# Fitting a helical minibinder to an NTF2 family protein

The surface this binder covers centres on a helix rich in alanine and glycine. Beside it lie phenylalanines from a neighbouring strand, and around it are loops bearing an aspartate, a histidine and a tyrosine. The target is a nuclear transport factor 2 (NTF2) family protein from the Bacteroidota/Chlorobiota group.

Target sequence: MANPQWVLDLLKSVDDNDSDKFVSFLTDDCEFKFGNADAVKGNANVKAAVEGFFGSIKGLKHSNIETIISGDVVVTPGLVTYTRHNGTTLSVNFCNLFRMKGDKIQNYNIYIDISQLYA

Starting minibinder, 71 residues: QSESERVLEEIIKVRKQIFETDDEKELLKLVKKYKRLSKKLRKLAKKYGGKVLNFLFSLFPKSVRKLIENQ

Co-folded model of the target and the binder:
């Protein structure tokens, strides 16, 4: 099945380091969970969190995206390749679980192991 | 833009500079500034400032985390 365009646009906004576009997909009081890190709540706080993450790497690229939808739940497994500031790369599998509220993401859960990213 | 939002933006800028610097003296100056700004944010934003700071702290290399803790 083809991926919904909004899923592709969301992930492209992350690949482009476009924090304003990224948070436009989220509700004002969205909760964002990245791996096992403390959850971040609120559109402005999430924007700052992702901007902080973008600054910690040289870049990233999503690939191999699949989308599974069941009611208000959207699941997107895929591959992400990070480029570190020293030019080396790390590719890891991830899975996003979104809980939707209308056409926006209310809960943004990222299941990912980045233990080797900053090692 | 609130004061807490402005402080958080400055924290993000300083954080990026920490990742980009190769100079040890510059790194120490940036870490001290990062700690001052982080303390200010915790006072201004309390619960939410702490959660964002905890998230950002988890995304530093161990060497930088130890340096921040020792300042």
């Amino acid at each position: 099945m083809a991926n919904p365009q909004w899923v592709l646009d969301l992930l492209k906004s992350v690949d482009d380091n476009d924090s304003d576009k990224f948070v436009s997909f989220l509700t004002d009081d969205c909760e964002f969970k990245f791996g096992n890190a403390d959850a971040v709540k609120g559109n402005a706080n999430v924007k700052a969190a992702v901007e902080g993450f973008f600054g910690s790497i040289k870049g990233l690229k999503h690939s191999n995206i699949e989308t599974i939808i069941s009611g208000d739940v959207v699941v997107t497994p895929g591959l992400v390749t990070y480029t570190r500031h020293n030019g080396t790369t790390l590719s890891v599998n991830f899975c996003n679980l979104f809980r939707m509220k209308g056409d926006k993401i209310q809960n943004y859960n990222i299941y990912i192991d980045i233990s080797q990213l900053y090692a | 833009q609130s004061e807490s939002e402005r402080v958080l933006e400055e924290i993000i800028k300083v954080r990026k500079q920490i990742f980009e610097t190769d100079d040890e003296k510059e790194l120490l100056k940036l870490v001290k500034k990062y700690k001052r700004l982080s303390k200010k944010l915790r006072k201004l934003a309390k619960k939410y400032g702490g959660k964002v700071l905890n998230f950002l702290f988890s995304l530093f290399p161990k060497s930088v985390r130890k340096l921040i803790e020792n300042q």

All structures and binding outcomes here are predictions about the interface, with no experiment behind them.

At the start, binder helix 1 runs along the target helix, with binder Leu8, Ile12, Arg15, Lys16 and Phe19 facing it. Binder helix 3 contributes Val52, Asn54, Phe55, Leu56 and Leu59. Each step makes one or two substitutions in the current lead, the best design so far, and is compared with it.

## Along the target helix

Step 1, p.Arg15Lys, sends computed binding sharply down. Binder Arg15 donates a hydrogen bond to the backbone of target Gly52, while the lysine variant cannot be placed reliably on the target. Both side chains are positive, so charge alone seems insufficient here.

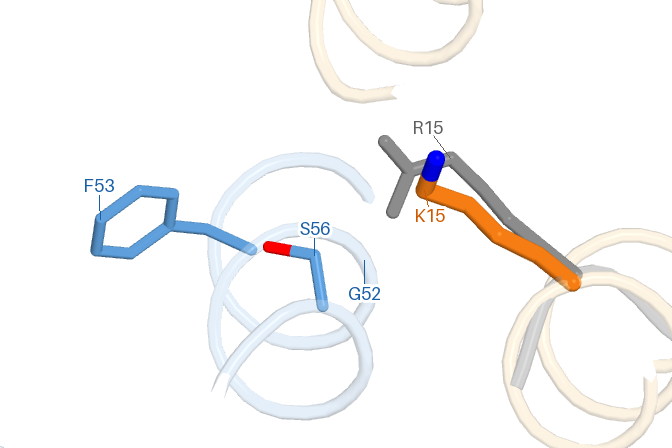
The p.Arg15Lys substitution, with the old side chain in gray, the new one in orange and target Gly52, Phe53 and Ser56 in blue. Only one of the repeated predictions is pictured each time, with dashes for its possible hydrogen bonds; the description keeps to bonds found in a majority of the models.

Step 2, p.Phe19Leu, gives a much poorer predicted binder. The binder's phenylalanine rests against target Ser56, His85 and Tyr118; with leucine, no dependable complex emerges. A smaller, branched side chain may fail to span what the flat ring covers.

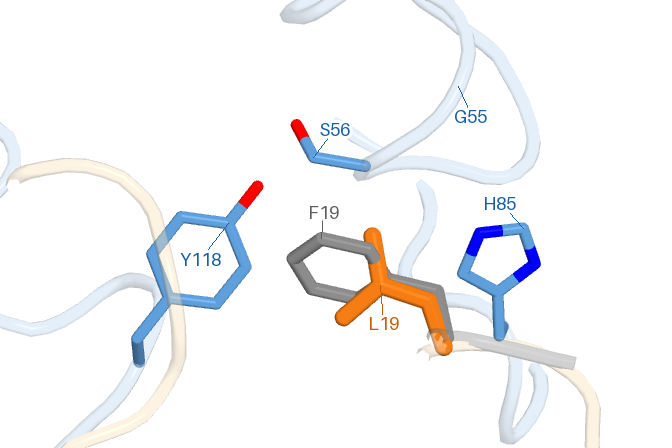
The p.Phe19Leu substitution beside target Gly55, Ser56, His85 and Tyr118.

With p.Leu56Ile in step 3, computed binding goes far down. Binder Leu56 lies over target Gly52, where the absence of a side chain allows close approach. The variant's placement is uncertain, but isoleucine branches nearer the backbone and may fit this spot badly.

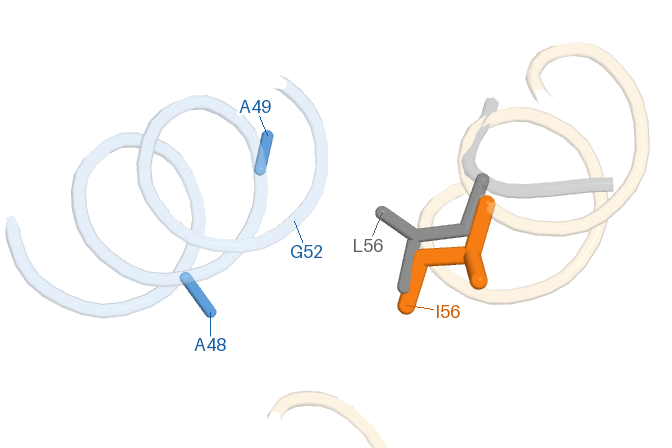
The p.Leu56Ile variant overlaid on the earlier pose, with target Ala48, Ala49 and Gly52.

Step 4, p.Leu8Met + p.Ile12Ser, is a far poorer predicted binder. In the current lead, binder Leu8 meets target Ala48, and binder Ile12 meets target Glu51 and Gly52. The variant has no clear docking position. Serine gives up nonpolar surface and methionine adds flexibility, but their effects cannot be separated.

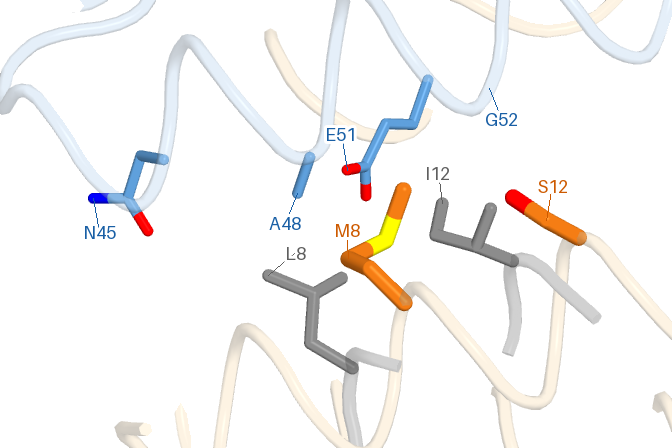
The p.Leu8Met + p.Ile12Ser variant overlaid on the earlier pose, with target Asn45, Ala48, Glu51 and Gly52.

## The aspartate loop and the nonpolar patch

In step 5, p.Lys51Arg takes computed binding steeply down. Binder Lys51 only grazes target Asp38, Ala39 and Val40, yet arginine leaves the whole arrangement in doubt. Such light contacts do not explain the loss.

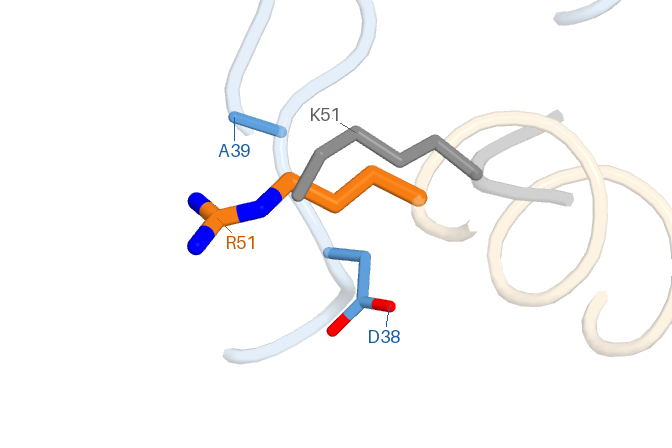
The p.Lys51Arg variant overlaid on the earlier pose, with target Asp38 and Ala39.

Step 6 tries p.Phe55Met and yields a much poorer predicted binder. Binder Phe55 nestles among target Phe32, Phe34, Ala37, Val40 and Ala49, whereas the methionine variant finds no convincing fit. A slim, flexible chain probably fills this nonpolar patch less well than a ring.

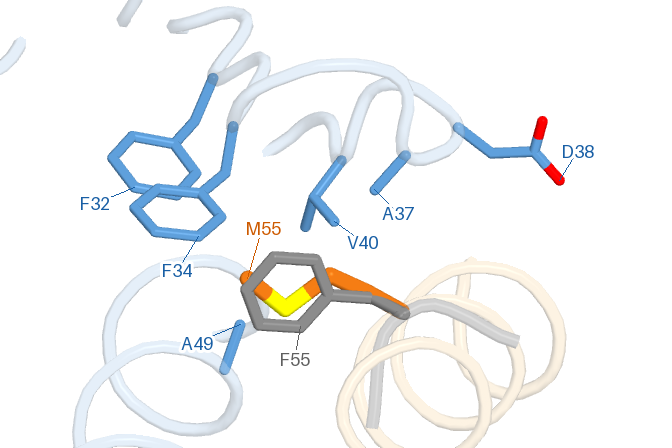
The p.Phe55Met substitution among target Phe32, Phe34, Ala37, Asp38, Val40 and Ala49.

## Target Gly52 and the interface edges

In step 7, p.Arg15His, computed binding goes up. Arginine's hydrogen bond to the backbone of target Gly52 gives way to histidine lying against that residue. A compact ring may suit the exposed glycine better than a long chain, which would also fit the lysine result. Binder Phe19 loses contact with target His85, and binder Leu56 with target Gly52, but this design becomes the current lead.

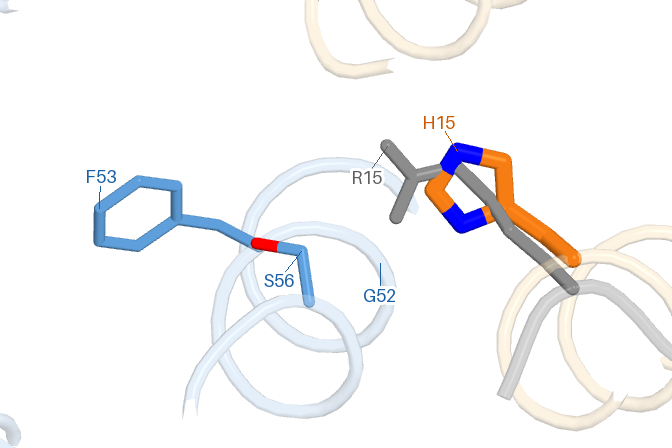
The p.Arg15His substitution beside target Gly52, Phe53 and Ser56.

Step 8, p.Lys51Leu, makes a poorer predicted binder. Like lysine, leucine only brushes target Ala39 and Val40. Binder Leu56 regains target Gly52, but binder Asn54 loses its hydrogen bond to target Asp38, which may account for the decline.

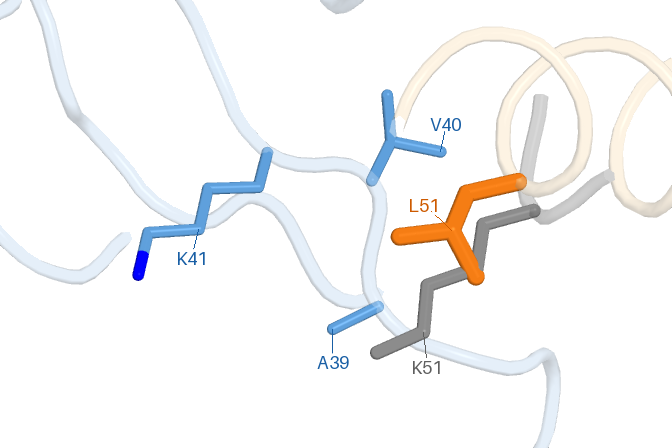
The p.Lys51Leu substitution near target Ala39, Val40 and Lys41.

For p.Ile12Met + p.Phe19Tyr, step 9, computed binding goes down a long way. In the current lead, binder Ile12 touches target Ala48 and Glu51, and binder Phe19 touches target Ser56 and Tyr118. The variant gives no trustworthy complex; methionine's shape, tyrosine's hydroxyl or both could be responsible.

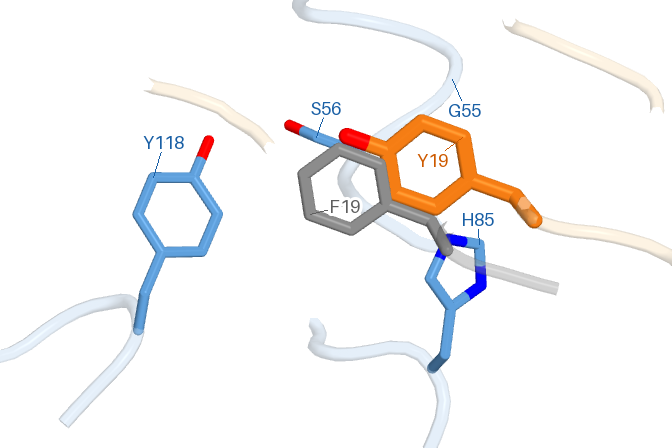
The p.Phe19Tyr substitution beside target Gly55, Ser56, His85 and Tyr118.

Step 10, p.Glu5Met, produces a better predicted binder. Neither side chain at binder position 5 keeps a steady hold on the target, so the contacts leave the gain unexplained. Met5 joins His15 in the current lead.

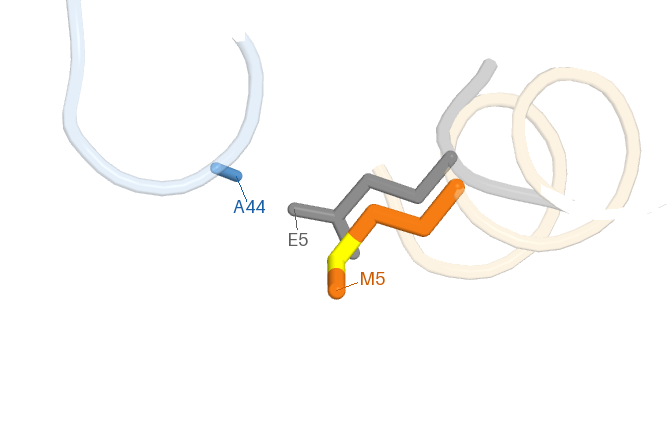
The p.Glu5Met substitution, shown with target Ala44.

## Helix 3 and the loop before it

Step 11 combines p.Tyr48Glu + p.Leu59His, and computed binding goes sharply down. Beforehand, Tyr48 in the binder loop leans on target Lys41, and binder Leu59 sits against target Phe53 and Tyr118. Afterwards, the binder has no well-defined placement. Both positions become more polar, and this step alone cannot say which matters.

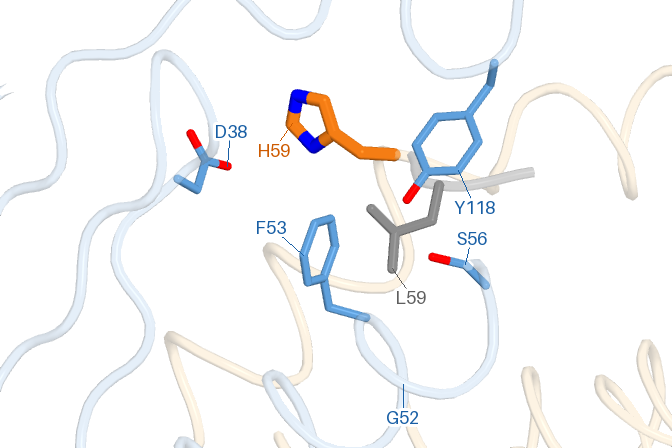
The p.Leu59His substitution overlaid on the earlier pose, with target Asp38, Gly52, Phe53, Ser56 and Tyr118.

The p.Lys51Asn variant of step 12 is a poorer predicted binder. Asparagine skims target Ala39 and Val40 much as lysine does, and binder Phe55 even gains a contact with target Phe53. Nothing in these contacts accounts for the drop.

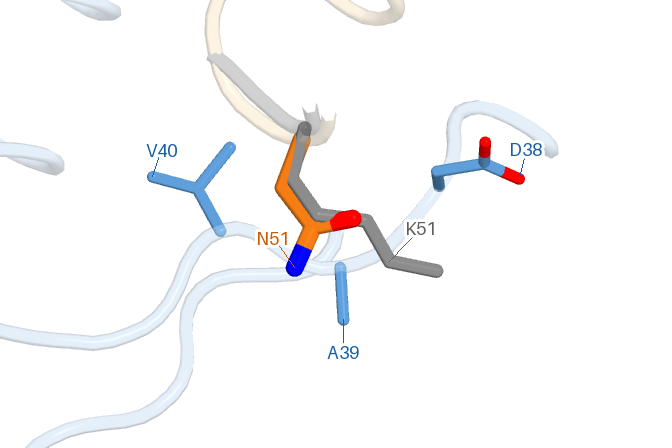
The p.Lys51Asn substitution near target Asp38, Ala39 and Val40.

Step 13 takes p.Leu59His alone, and computed binding goes far down. With leucine gone from beside target Phe53 and Tyr118, the complex becomes uncertain. These aromatic rings likely favor a nonpolar partner over histidine, whose nitrogens are costly to bury without hydrogen bonds.

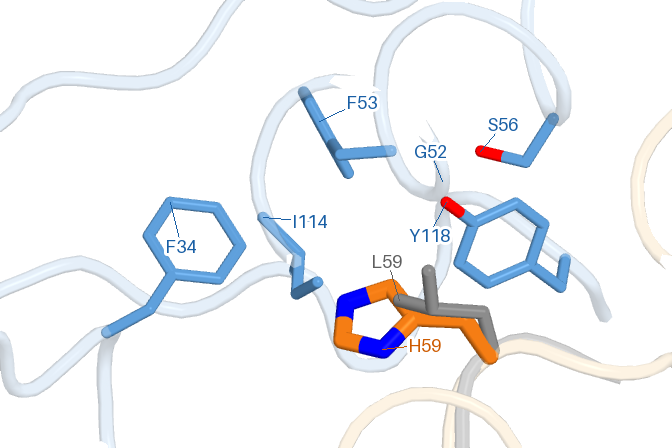
The p.Leu59His variant overlaid on the earlier pose, with target Phe34, Gly52, Phe53, Ser56, Ile114 and Tyr118.

Step 14, p.Tyr48Glu alone, gives a much poorer predicted binder too, so either half of step 11 is enough to do harm. Glutamate might seem a natural partner for target Lys41, which the tyrosine touches, but the variant settles into no reliable position. An opposite charge nearby does not guarantee a salt bridge.

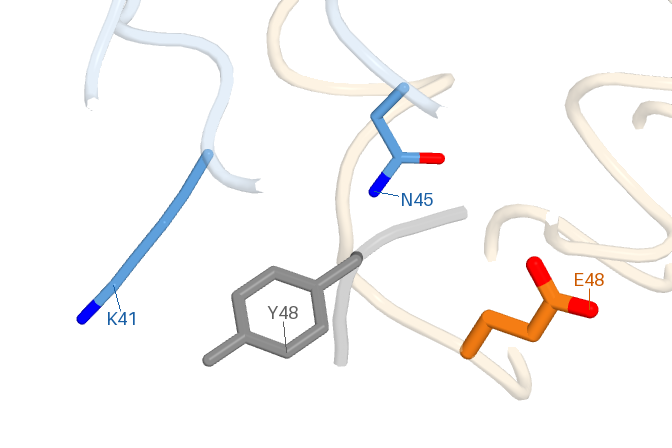
The p.Tyr48Glu variant overlaid on the earlier pose, with target Lys41 and Asn45.

## Around the target's aromatic residues

With p.Phe19Tyr + p.Leu56Phe in step 15, computed binding goes down heavily. In the current lead, binder Phe19 meets target Ser56 and Tyr118, and binder Leu56 again covers target Gly52. The variant's docking is unresolved, perhaps because the larger side chains crowd the interface. Tyrosine is never tested alone, so its share is unknown.

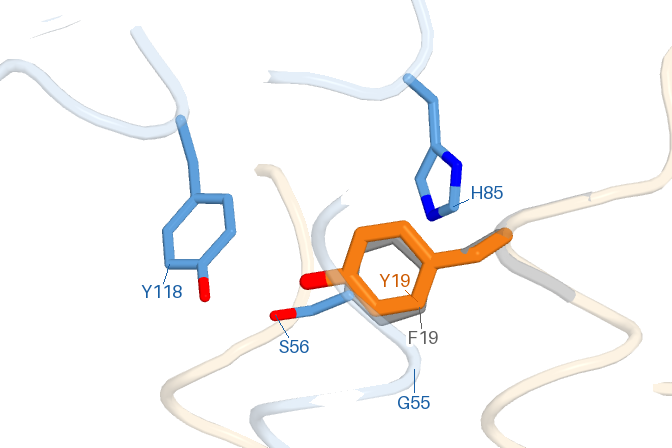
The p.Phe19Tyr substitution overlaid on the earlier pose, with target Gly55, Ser56, His85 and Tyr118.

Step 16, p.Glu20Leu + p.Tyr48Gly, is a better predicted binder. Binder Glu20 has no lasting target contact, whereas leucine reaches target His85. Glycine at binder position 48 gives up the contact with target Lys41 and lightly touches target Asn45. New nonpolar packing, a freer loop or both may help, and the pair is carried forward. This also suggests that step 14 reflects adding glutamate more than losing tyrosine, unless the leucine compensates here.

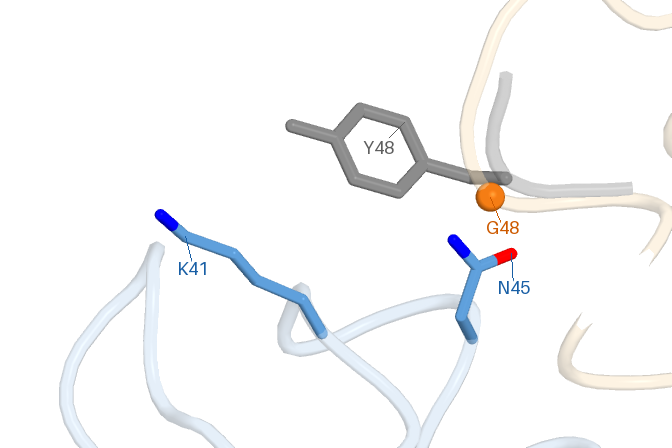
The p.Tyr48Gly substitution near target Lys41 and Asn45.

Step 17 applies p.Phe55Met to this current lead, and computed binding goes steeply down. Methionine keeps target Phe34 and Ala49 but loses target Phe32, Ala37 and Val40, while binder Asn54 stops packing against target Asp38. New contacts from binder Met5 to target Ala44 and binder His15 to target Gly52 do not make up the difference. As in step 6, the patch appears to need the ring's breadth.

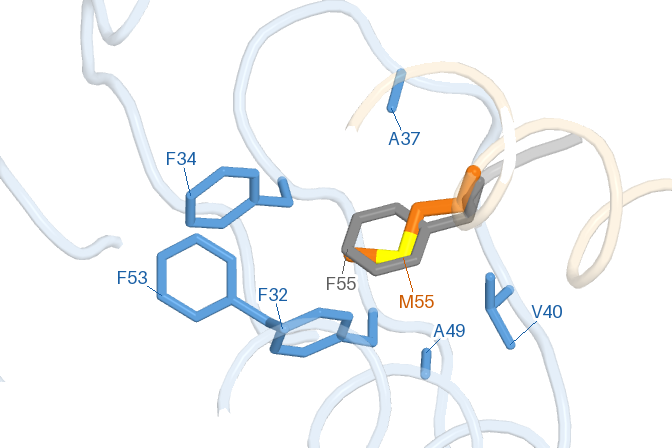
The p.Phe55Met substitution among target Phe32, Phe34, Ala37, Val40, Ala49 and Phe53.

## The whole interface

The best design comes from step 16. It carries p.Glu5Met + p.Arg15His + p.Glu20Leu + p.Tyr48Gly and is a far better predicted binder than the start, with a confidently modelled interface.

Final sequence: QSESMRVLEEIIKVHKQIFLTDDEKELLKLVKKYKRLSKKLRKLAKKGGGKVLNFLFSLFPKSVRKLIENQ

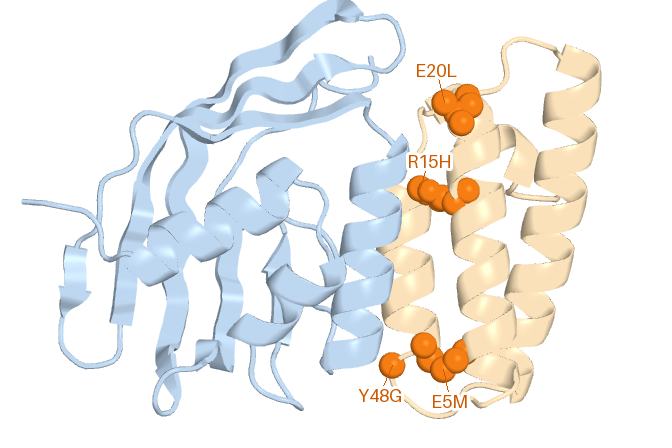
The final complex, with the target in pale blue, the binder in pale orange and side chains that differ from the start as orange spheres.

The predictions favor a closely fitted, largely nonpolar face. On binder helix 3, that means the aromatic Phe55 in the patch around target Phe32 and Phe34, binder Leu56 over target Gly52, and binder Leu59 against target Phe53 and Tyr118. Binder Val52 meets target Asn45, and binder Asn54 hydrogen-bonds to target Asp38. Binder Lys51, which ends up against that same aspartate, outperforms arginine, leucine and asparagine.

On helix 1, they favor keeping binder Leu8 and Ile12 over target Ala48, and the ring of binder Phe19 against target Ser56 and Tyr118. The binder's His15 and Met5 each improve computed binding, though neither holds a steady contact in the final model. Binder Leu20, against target His85, is favored together with binder Gly48.

In the binder, they argue against trading the rings at 19 and 55 for smaller or more flexible chains, and against lysine at 15, glutamate at 48, isoleucine at 56 and histidine at 59. On this surface, even a substitution that looks conservative can cost a great deal of predicted binding.